Mutations in a nanobody designed against a Mucilaginibacter DUF4844 domain-containing protein

The target is a DUF4844 domain-containing protein from Mucilaginibacter: MKKLFIIILLFAAGISNKTFAQGDNAQARQQLHSFKIKAKLNPETGEVNYRGLSKPELQPKLNSLLNVVADDFIKISGDGVSSDKFEDYVRIGLTRFGPYYADLDLEDKKRICAYFTELMEDVNLESPDAILTNWINGYDPAVK

The starting nanobody, numbered sequentially like the target, is: EVQLVESGGGLVQAGGSLRLSCVASGIILRKNVIAWYRQPPGNERDWVATIVKDLTAPADSVKGRFTVSRDNAKNTLYLQMNSLEPEDTATYYCWDFNNNIWGQGTLVTVSS

Here is the predicted structure of the unmutated complex.
Amino acid sequence: MKKLFIIILLFAAGISNKTFAQGDNAQARQQLHSFKIKAKLNPETGEVNYRGLSKPELQPKLNSLLNVVADDFIKISGDGVSSDKFEDYVRIGLTRFGPYYADLDLEDKKRICAYFTELMEDVNLESPDAILTNWINGYDPAVK
Amino acid sequence: EVQLVESGGGLVQAGGSLRLSCVASGIILRKNVIAWYRQPPGNERDWVATIVKDLTAPADSVKGRFTVSRDNAKNTLYLQMNSLEPEDTATYYCWDFNNNIWGQGTLVTVSS
Repeated sequence: MKKLFIIILLFAAGISNKTFAQGDNAQARQQLHSFKIKAKLNPETGEVNYRGLSKPELQPKLNSLLNVVADDFIKISGDGVSSDKFEDYVRIGLTRFGPYYADLDLEDKKRICAYFTELMEDVNLESPDAILTNWINGYDPAVK
Repeated sequence: EVQLVESGGGLVQAGGSLRLSCVASGIILRKNVIAWYRQPPGNERDWVATIVKDLTAPADSVKGRFTVSRDNAKNTLYLQMNSLEPEDTATYYCWDFNNNIWGQGTLVTVSS
């Protein structure tokens, strides 16, 4: 079921539901630690063209909220942990942004979603696109 | 129609306890992501805790003092608040992530 993602790409269909492979635990944890070290939500040029947060003063807080998600992923990483478990922590992580949601424009929300995608990729899982799309589209308190 | 209704707020002395309820209709709470937020007087809304399925995650400021639980038969979420401090004074809201629906809030006042 687990080991190398290359082996998983070959016909190991049956029980090869989307689970975190044992051989990848150390690499995934290293990638998650590297995610925490880099400064996030600052202006970026080049291929990632991000102008920075519409309220730049929020950067330290929002960066720390992304790092909490990485910490959650580190804690649950292990043999046979399903993508559903990681996705539950994505949902929890997104709720932490609730107090700041009105301060985020669309570019900010898309950049935050890209960080959640990166976190899933760090644990060798696919982006949780349905969850992220719902978050971008659904958090106006005045909507009924 | 999705509706969330909070109750259980009131006046309590520091060190005391309260249990807040969030009764839901139009959704099945155990299938949704539900969070508690609070808004202190004159301040912005803060995140308090989230529940997903049986997984709960409290904010650091309330960890060890507040506990989230759910009664699936009553479709009700609870926030058990212990060792209350004056800084816990706020209007408490429950929120449904899946539908972006807020309750009307319940006021908690903690006096010294």

All structures and effects described here are computed predictions, untested by experiment.

Design 1 introduces R30G and I34V into the nanobody's CDR1, and predicted affinity increases. Neither position touches the target consistently before or after, so the contacts do not explain the gain. Both mutations enter the baseline.

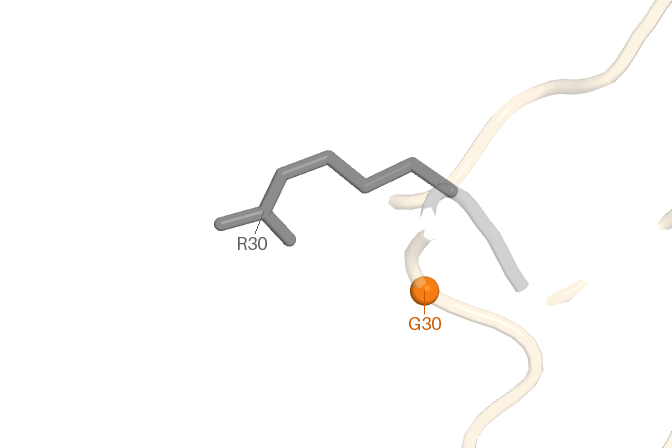
R30G, with the old side chain gray and the new one orange; target residues, blue in these close-ups, are too distant to appear. These views use one predicted model apiece and draw its polar contacts as dashes; the discussion ignores those that don't recur across predictions.

Design 2 makes T50S and V52L in CDR2, and predicted affinity falls sharply. Serine keeps the hydrogen bond to target T95 but, lacking threonine's methyl group, stops packing against it. L52 retains valine's partners, target D88, R91 and I92, while binder A57 loses target I92. This helical surface may demand a close steric fit. The baseline is unchanged.

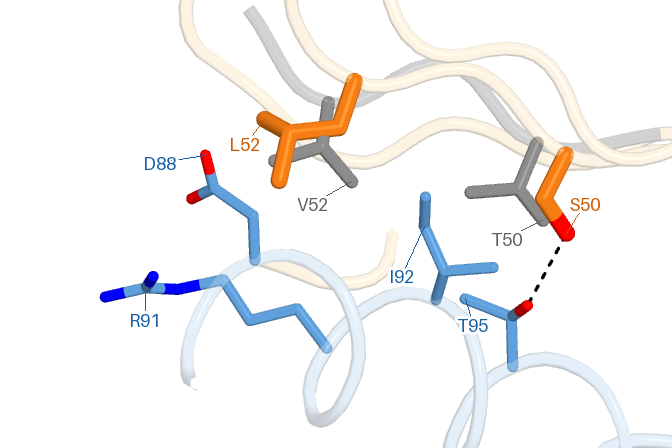
V52L and T50S beside target D88, R91, I92 and T95.

Design 3, with T50V, L55M and CDR3's N98G, gives a large predicted loss. Valine resembles threonine in shape but cannot hydrogen-bond to target T95. M55 leaves target I92 for K85 and D88, and G98 only grazes target D140. The nanobody shifts, and its W95 and N100 lose, respectively, packing on target Y139 and a hydrogen bond to target G138.

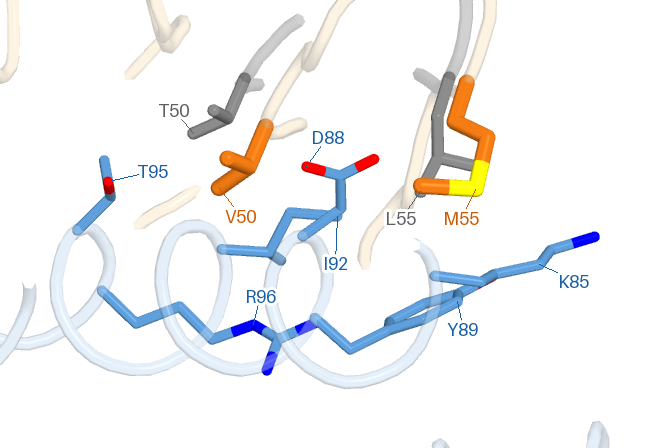
L55M and T50V with target K85, D88, Y89, I92, T95 and R96.

Design 4 combines V52K, L55I and F97D and is predicted to destabilize the complex severely. No reliable binding mode emerges. In the baseline, V52 lies against target R91 and I92, and F97 against target L94, W135 and Y139. Lysine beside an arginine and aspartate in a hydrophobic patch are both plausible liabilities.

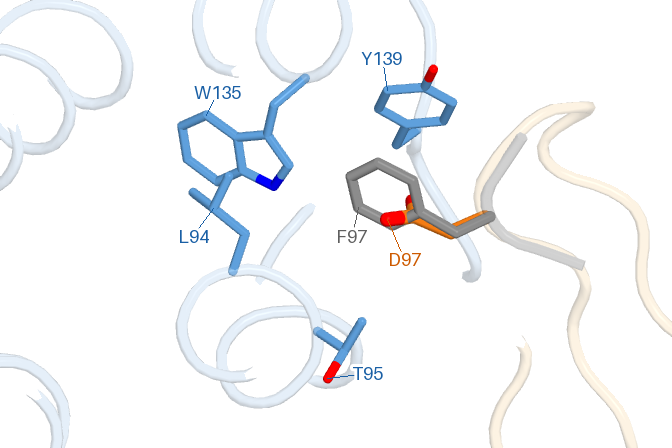
F97D, overlaid on the baseline pose, near target L94, T95, W135 and Y139.

In design 5, T50L and W95Q lower predicted affinity substantially. L50 packs against target I92 and T95 without threonine's hydrogen bond, and Q95 in CDR3 does not replace tryptophan's contact with target Y139. The nanobody again shifts and loses its bond to target G138.

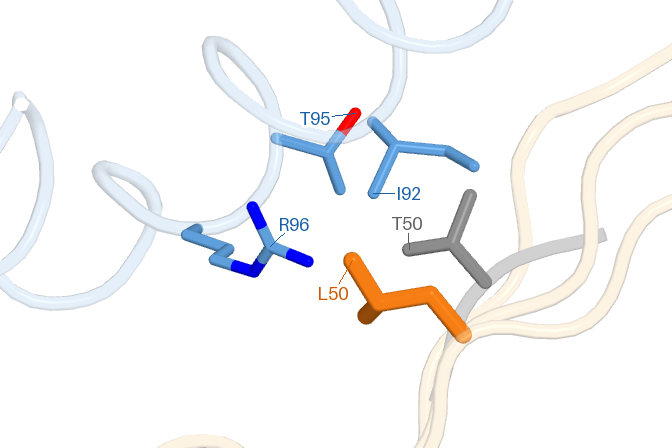
T50L near target I92, T95 and R96.

Design 6 pairs V33I with N100G, and predicted affinity decreases. I33 meets target R91 much as valine does. Glycine, however, gives up asparagine's hydrogen bond to the target G138 backbone and its packing on target Y139, which seems the likelier cause.

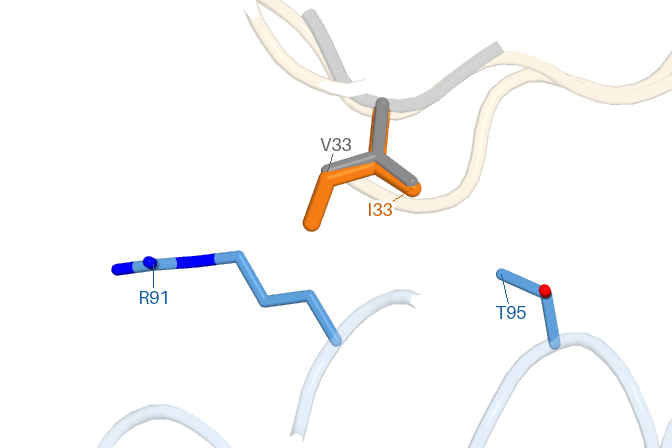
V33I next to target R91 and T95.

Design 7 carries T50L, K53Y and F97N, and predicted affinity drops steeply. The nanobody binds in a different orientation. Y53 trades lysine's salt bridge with target D88 for the target's C-terminal A142 and K144, L50 moves to target R96, and N97 leaves the hydrophobic patch. These contacts evidently do not compensate for the original interface.

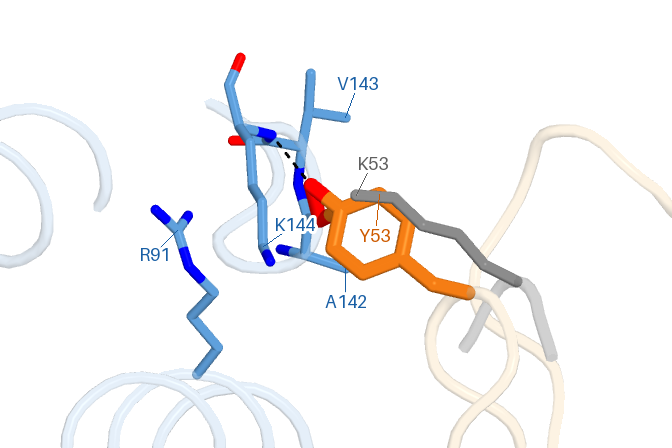
K53Y, with the old binder overlaid on the new pose, near target R91, A142, V143 and K144.

For design 8, T50P and L55M produce a large predicted loss. M55 keeps target Y89 and I92 and adds K85 and D88, but proline has no hydroxyl for target T95. The pose shifts, and CDR3 loses its hold on target G138 and Y139, as in designs 3 and 5, which also remove that hydroxyl.

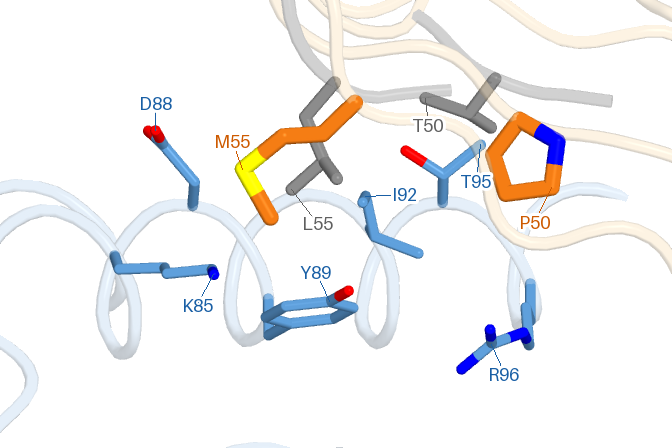
L55M and T50P with target K85, D88, Y89, I92, T95 and R96.

Design 9 makes T50D, A57Y and N100D, and predicted affinity falls markedly. The complex has no dependable pose. Binder positions 50 and 57 both rest on target I92 in the baseline, where a charge or a bulky ring may be hard to accommodate.

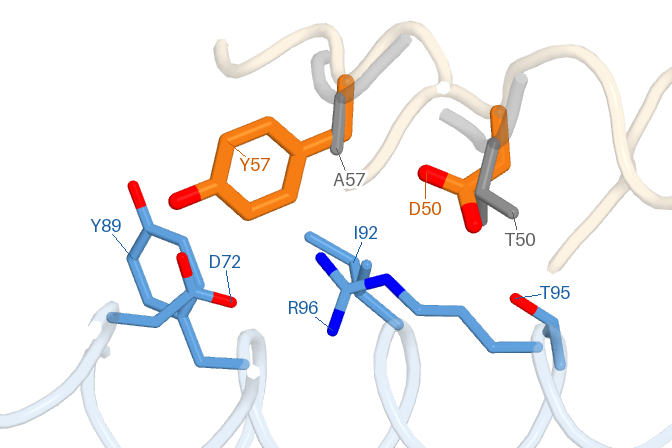
A57Y and T50D, overlaid on the baseline pose, near target Y89, I92, T95 and R96.

Design 10, with F97K and N100D, is predicted to destabilize the complex strongly. K97 abandons target L94, W135 and Y139, consistent with that patch preferring a nonpolar partner. Aspartate lacks asparagine's amide donor, and D100 loses the hydrogen bond to target G138.

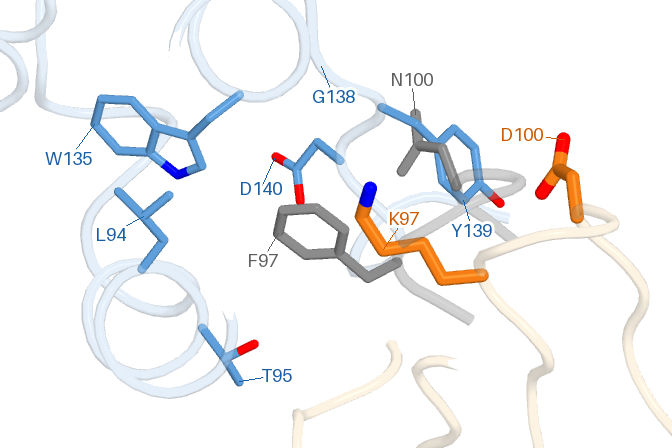
F97K and N100D near target L94, W135, G138, Y139 and D140.

Design 11 introduces T50K, K53N and L55Y, and the predicted loss is large. Its placement on the target is uncertain. K50 would bring a long, charged side chain against target I92 and T95, and neutral N53 cannot form the salt bridge to target D88.

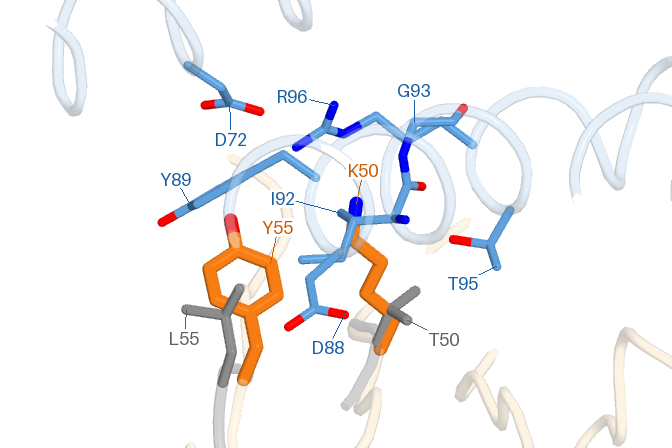
T50K and L55Y, overlaid on the baseline pose, near target D88, Y89, I92, T95 and R96.

With V33M, W95F and N98K in design 12, predicted affinity decreases greatly. No credible pose is obtained, leaving the cause unclear. The first two mutations alter side chains that pack on target R91 and Y139, respectively, while the third adds charge where the baseline has no stable contact.

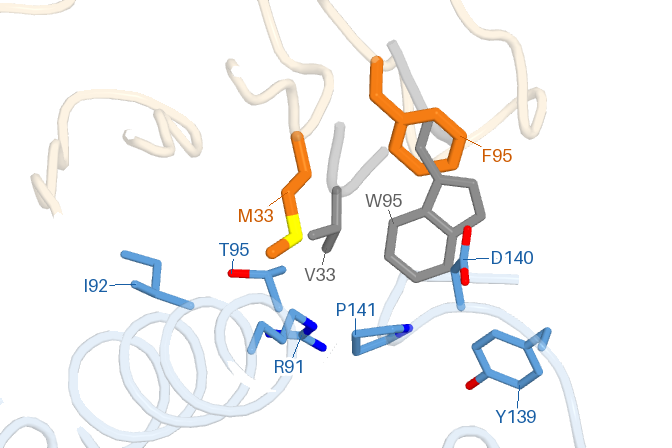
V33M and W95F with target R91, I92, T95 and Y139.

Design 13 combines A57M and F97L, and predicted affinity is essentially unchanged. M57 reaches target Y89 as well as I92, whereas L97 only brushes target R91, T95 and W135. Added packing at one site may offset looser packing at the other. Design 1 remains the baseline.

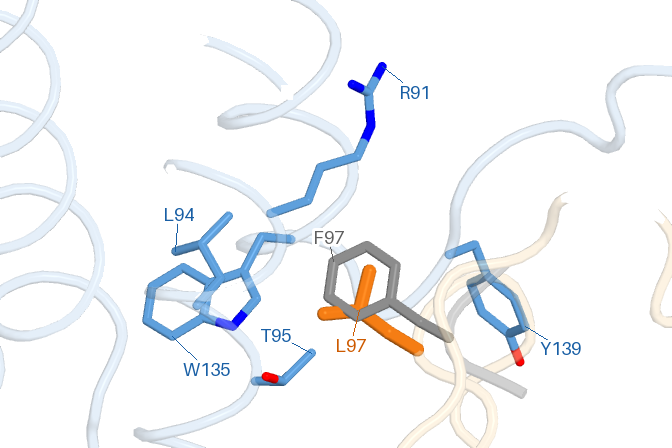
F97L among target R91, L94, T95, W135 and Y139.

In design 14, L55Y and F97S cause a steep fall in predicted affinity. Y55 contacts target D88 in place of Y89 and I92, and the small, polar S97 has no lasting partner. Hydrophobic packing is thus lost in both CDR2 and CDR3.

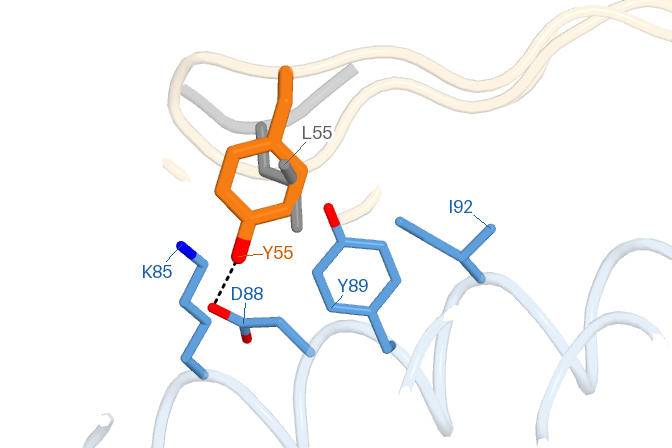
L55Y near target K85, D88, Y89 and I92.

Design 15 makes F97L and N99S, and predicted affinity rises. L97 now packs against target R91, L94, T95 and W135, and S99, where asparagine had no stable contact, forms a main-chain hydrogen bond with target Y139. The pose shifts, bringing binder A35 onto target T95 and taking binder W95 off Y139. Comparison with design 13 suggests that leucine's fit depends on the accompanying mutation. This design becomes the baseline.

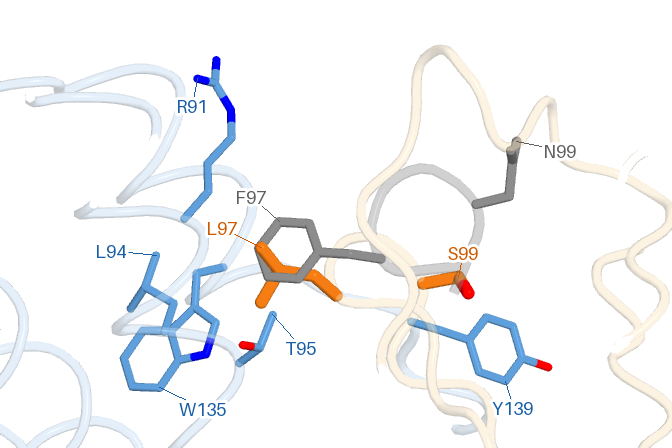
F97L and N99S with target R91, L94, T95, W135 and Y139.

Design 16 adds L55I, N98Y and K100 in place of N100 (N100K), for a predicted gain. I55 keeps target Y89 and I92 and exchanges K85 for D88. Where asparagine makes only glancing contact, Y98 packs on target N134 and Y139 and bonds main chain to main chain with Y139. K100 keeps target Y101, adds W135 and G138, and hydrogen-bonds to the W135 backbone. Although binder L97 loses target R91, the broader CDR3 contact probably contributes to the gain. All three mutations are carried forward.

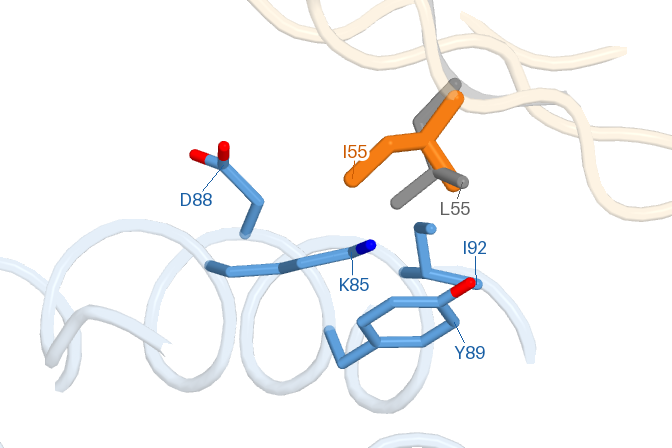
L55I beside target K85, D88, Y89 and I92.

Design 17, with V52F, I55F and L97V, is predicted to destabilize the complex greatly. No pose can be assigned with confidence. The two rings may crowd the target helix around D88 and I92, and valine may be too short to reach target L94 and W135.

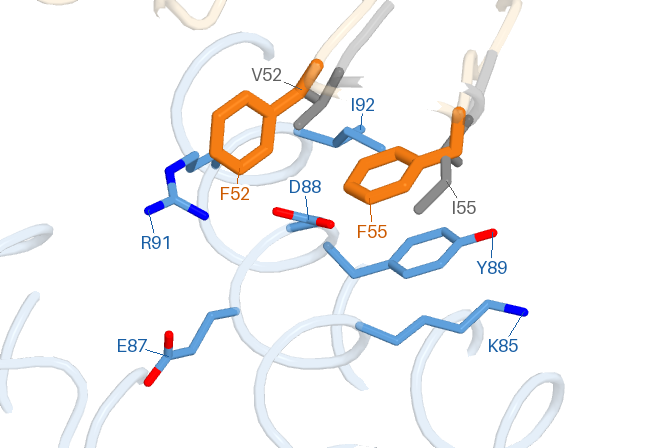
I55F and V52F, overlaid on the baseline pose, near target D88, Y89, R91 and I92.

Design 18 carries L97F, Y98F and K100S, and predicted affinity falls sharply. F97 keeps target L94 and W135 but loses T95. F98 loses target N134 and the main-chain bond to Y139, and the short S100 no longer reaches target W135. Binder A35 and W95 also lose target T95 and Y101, respectively, suggesting a general loosening.

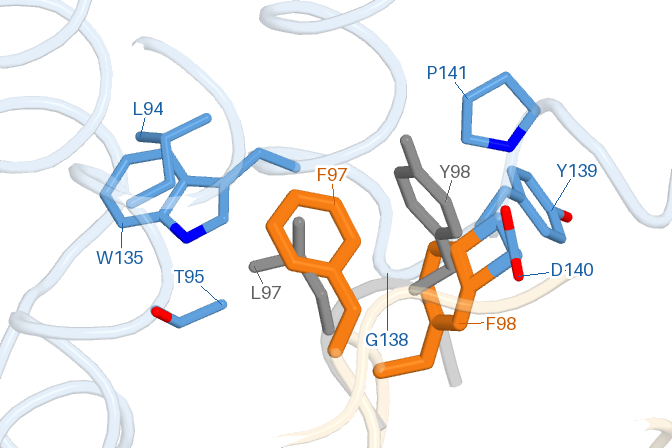
Y98F and L97F near target L94, T95, W135, Y139 and D140.

Design 16 is the best overall. It carries R30G, I34V, L55I, F97L, N98Y, N99S and N100K, with a confidently modelled interface and much higher predicted affinity than the start. Its sequence is: EVQLVESGGGLVQAGGSLRLSCVASGIILGKNVVAWYRQPPGNERDWVATIVKDITAPADSVKGRFTVSRDNAKNTLYLQMNSLEPEDTATYYCWDLYSKIWGQGTLVTVSS

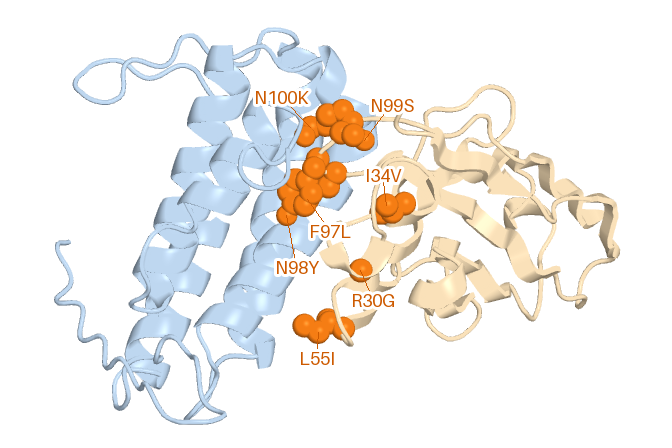
The final complex, with the target pale blue, the nanobody pale orange and the mutated side chains as orange spheres.

Against the target's helical stretch from D88 to R96, the predictions favor a compact CDR2: threonine at binder position 50 to pack and hydrogen-bond with target T95, valine at 52 against target R91 and I92, lysine at 53 for target D88, and a branched aliphatic residue at 55 for target Y89 and I92. Framework Y37 and W47, never varied, bond to the target T95 backbone and pack on target R96, respectively.

In CDR3, the predictions favor tryptophan at 95, finally lying against target G98 and Y101, and leucine at 97 against target L94, T95 and W135. Binder Y98, S99 and K100 hydrogen-bond to the backbones of target Y139, G138 and W135, respectively. The predictions disfavor replacing binder T50, enlarging V52, aromatic residues at 55, polar or charged residues at 97, and very small residues at 100. Because every design changes several positions, these preferences are inferred from patterns rather than isolated effects.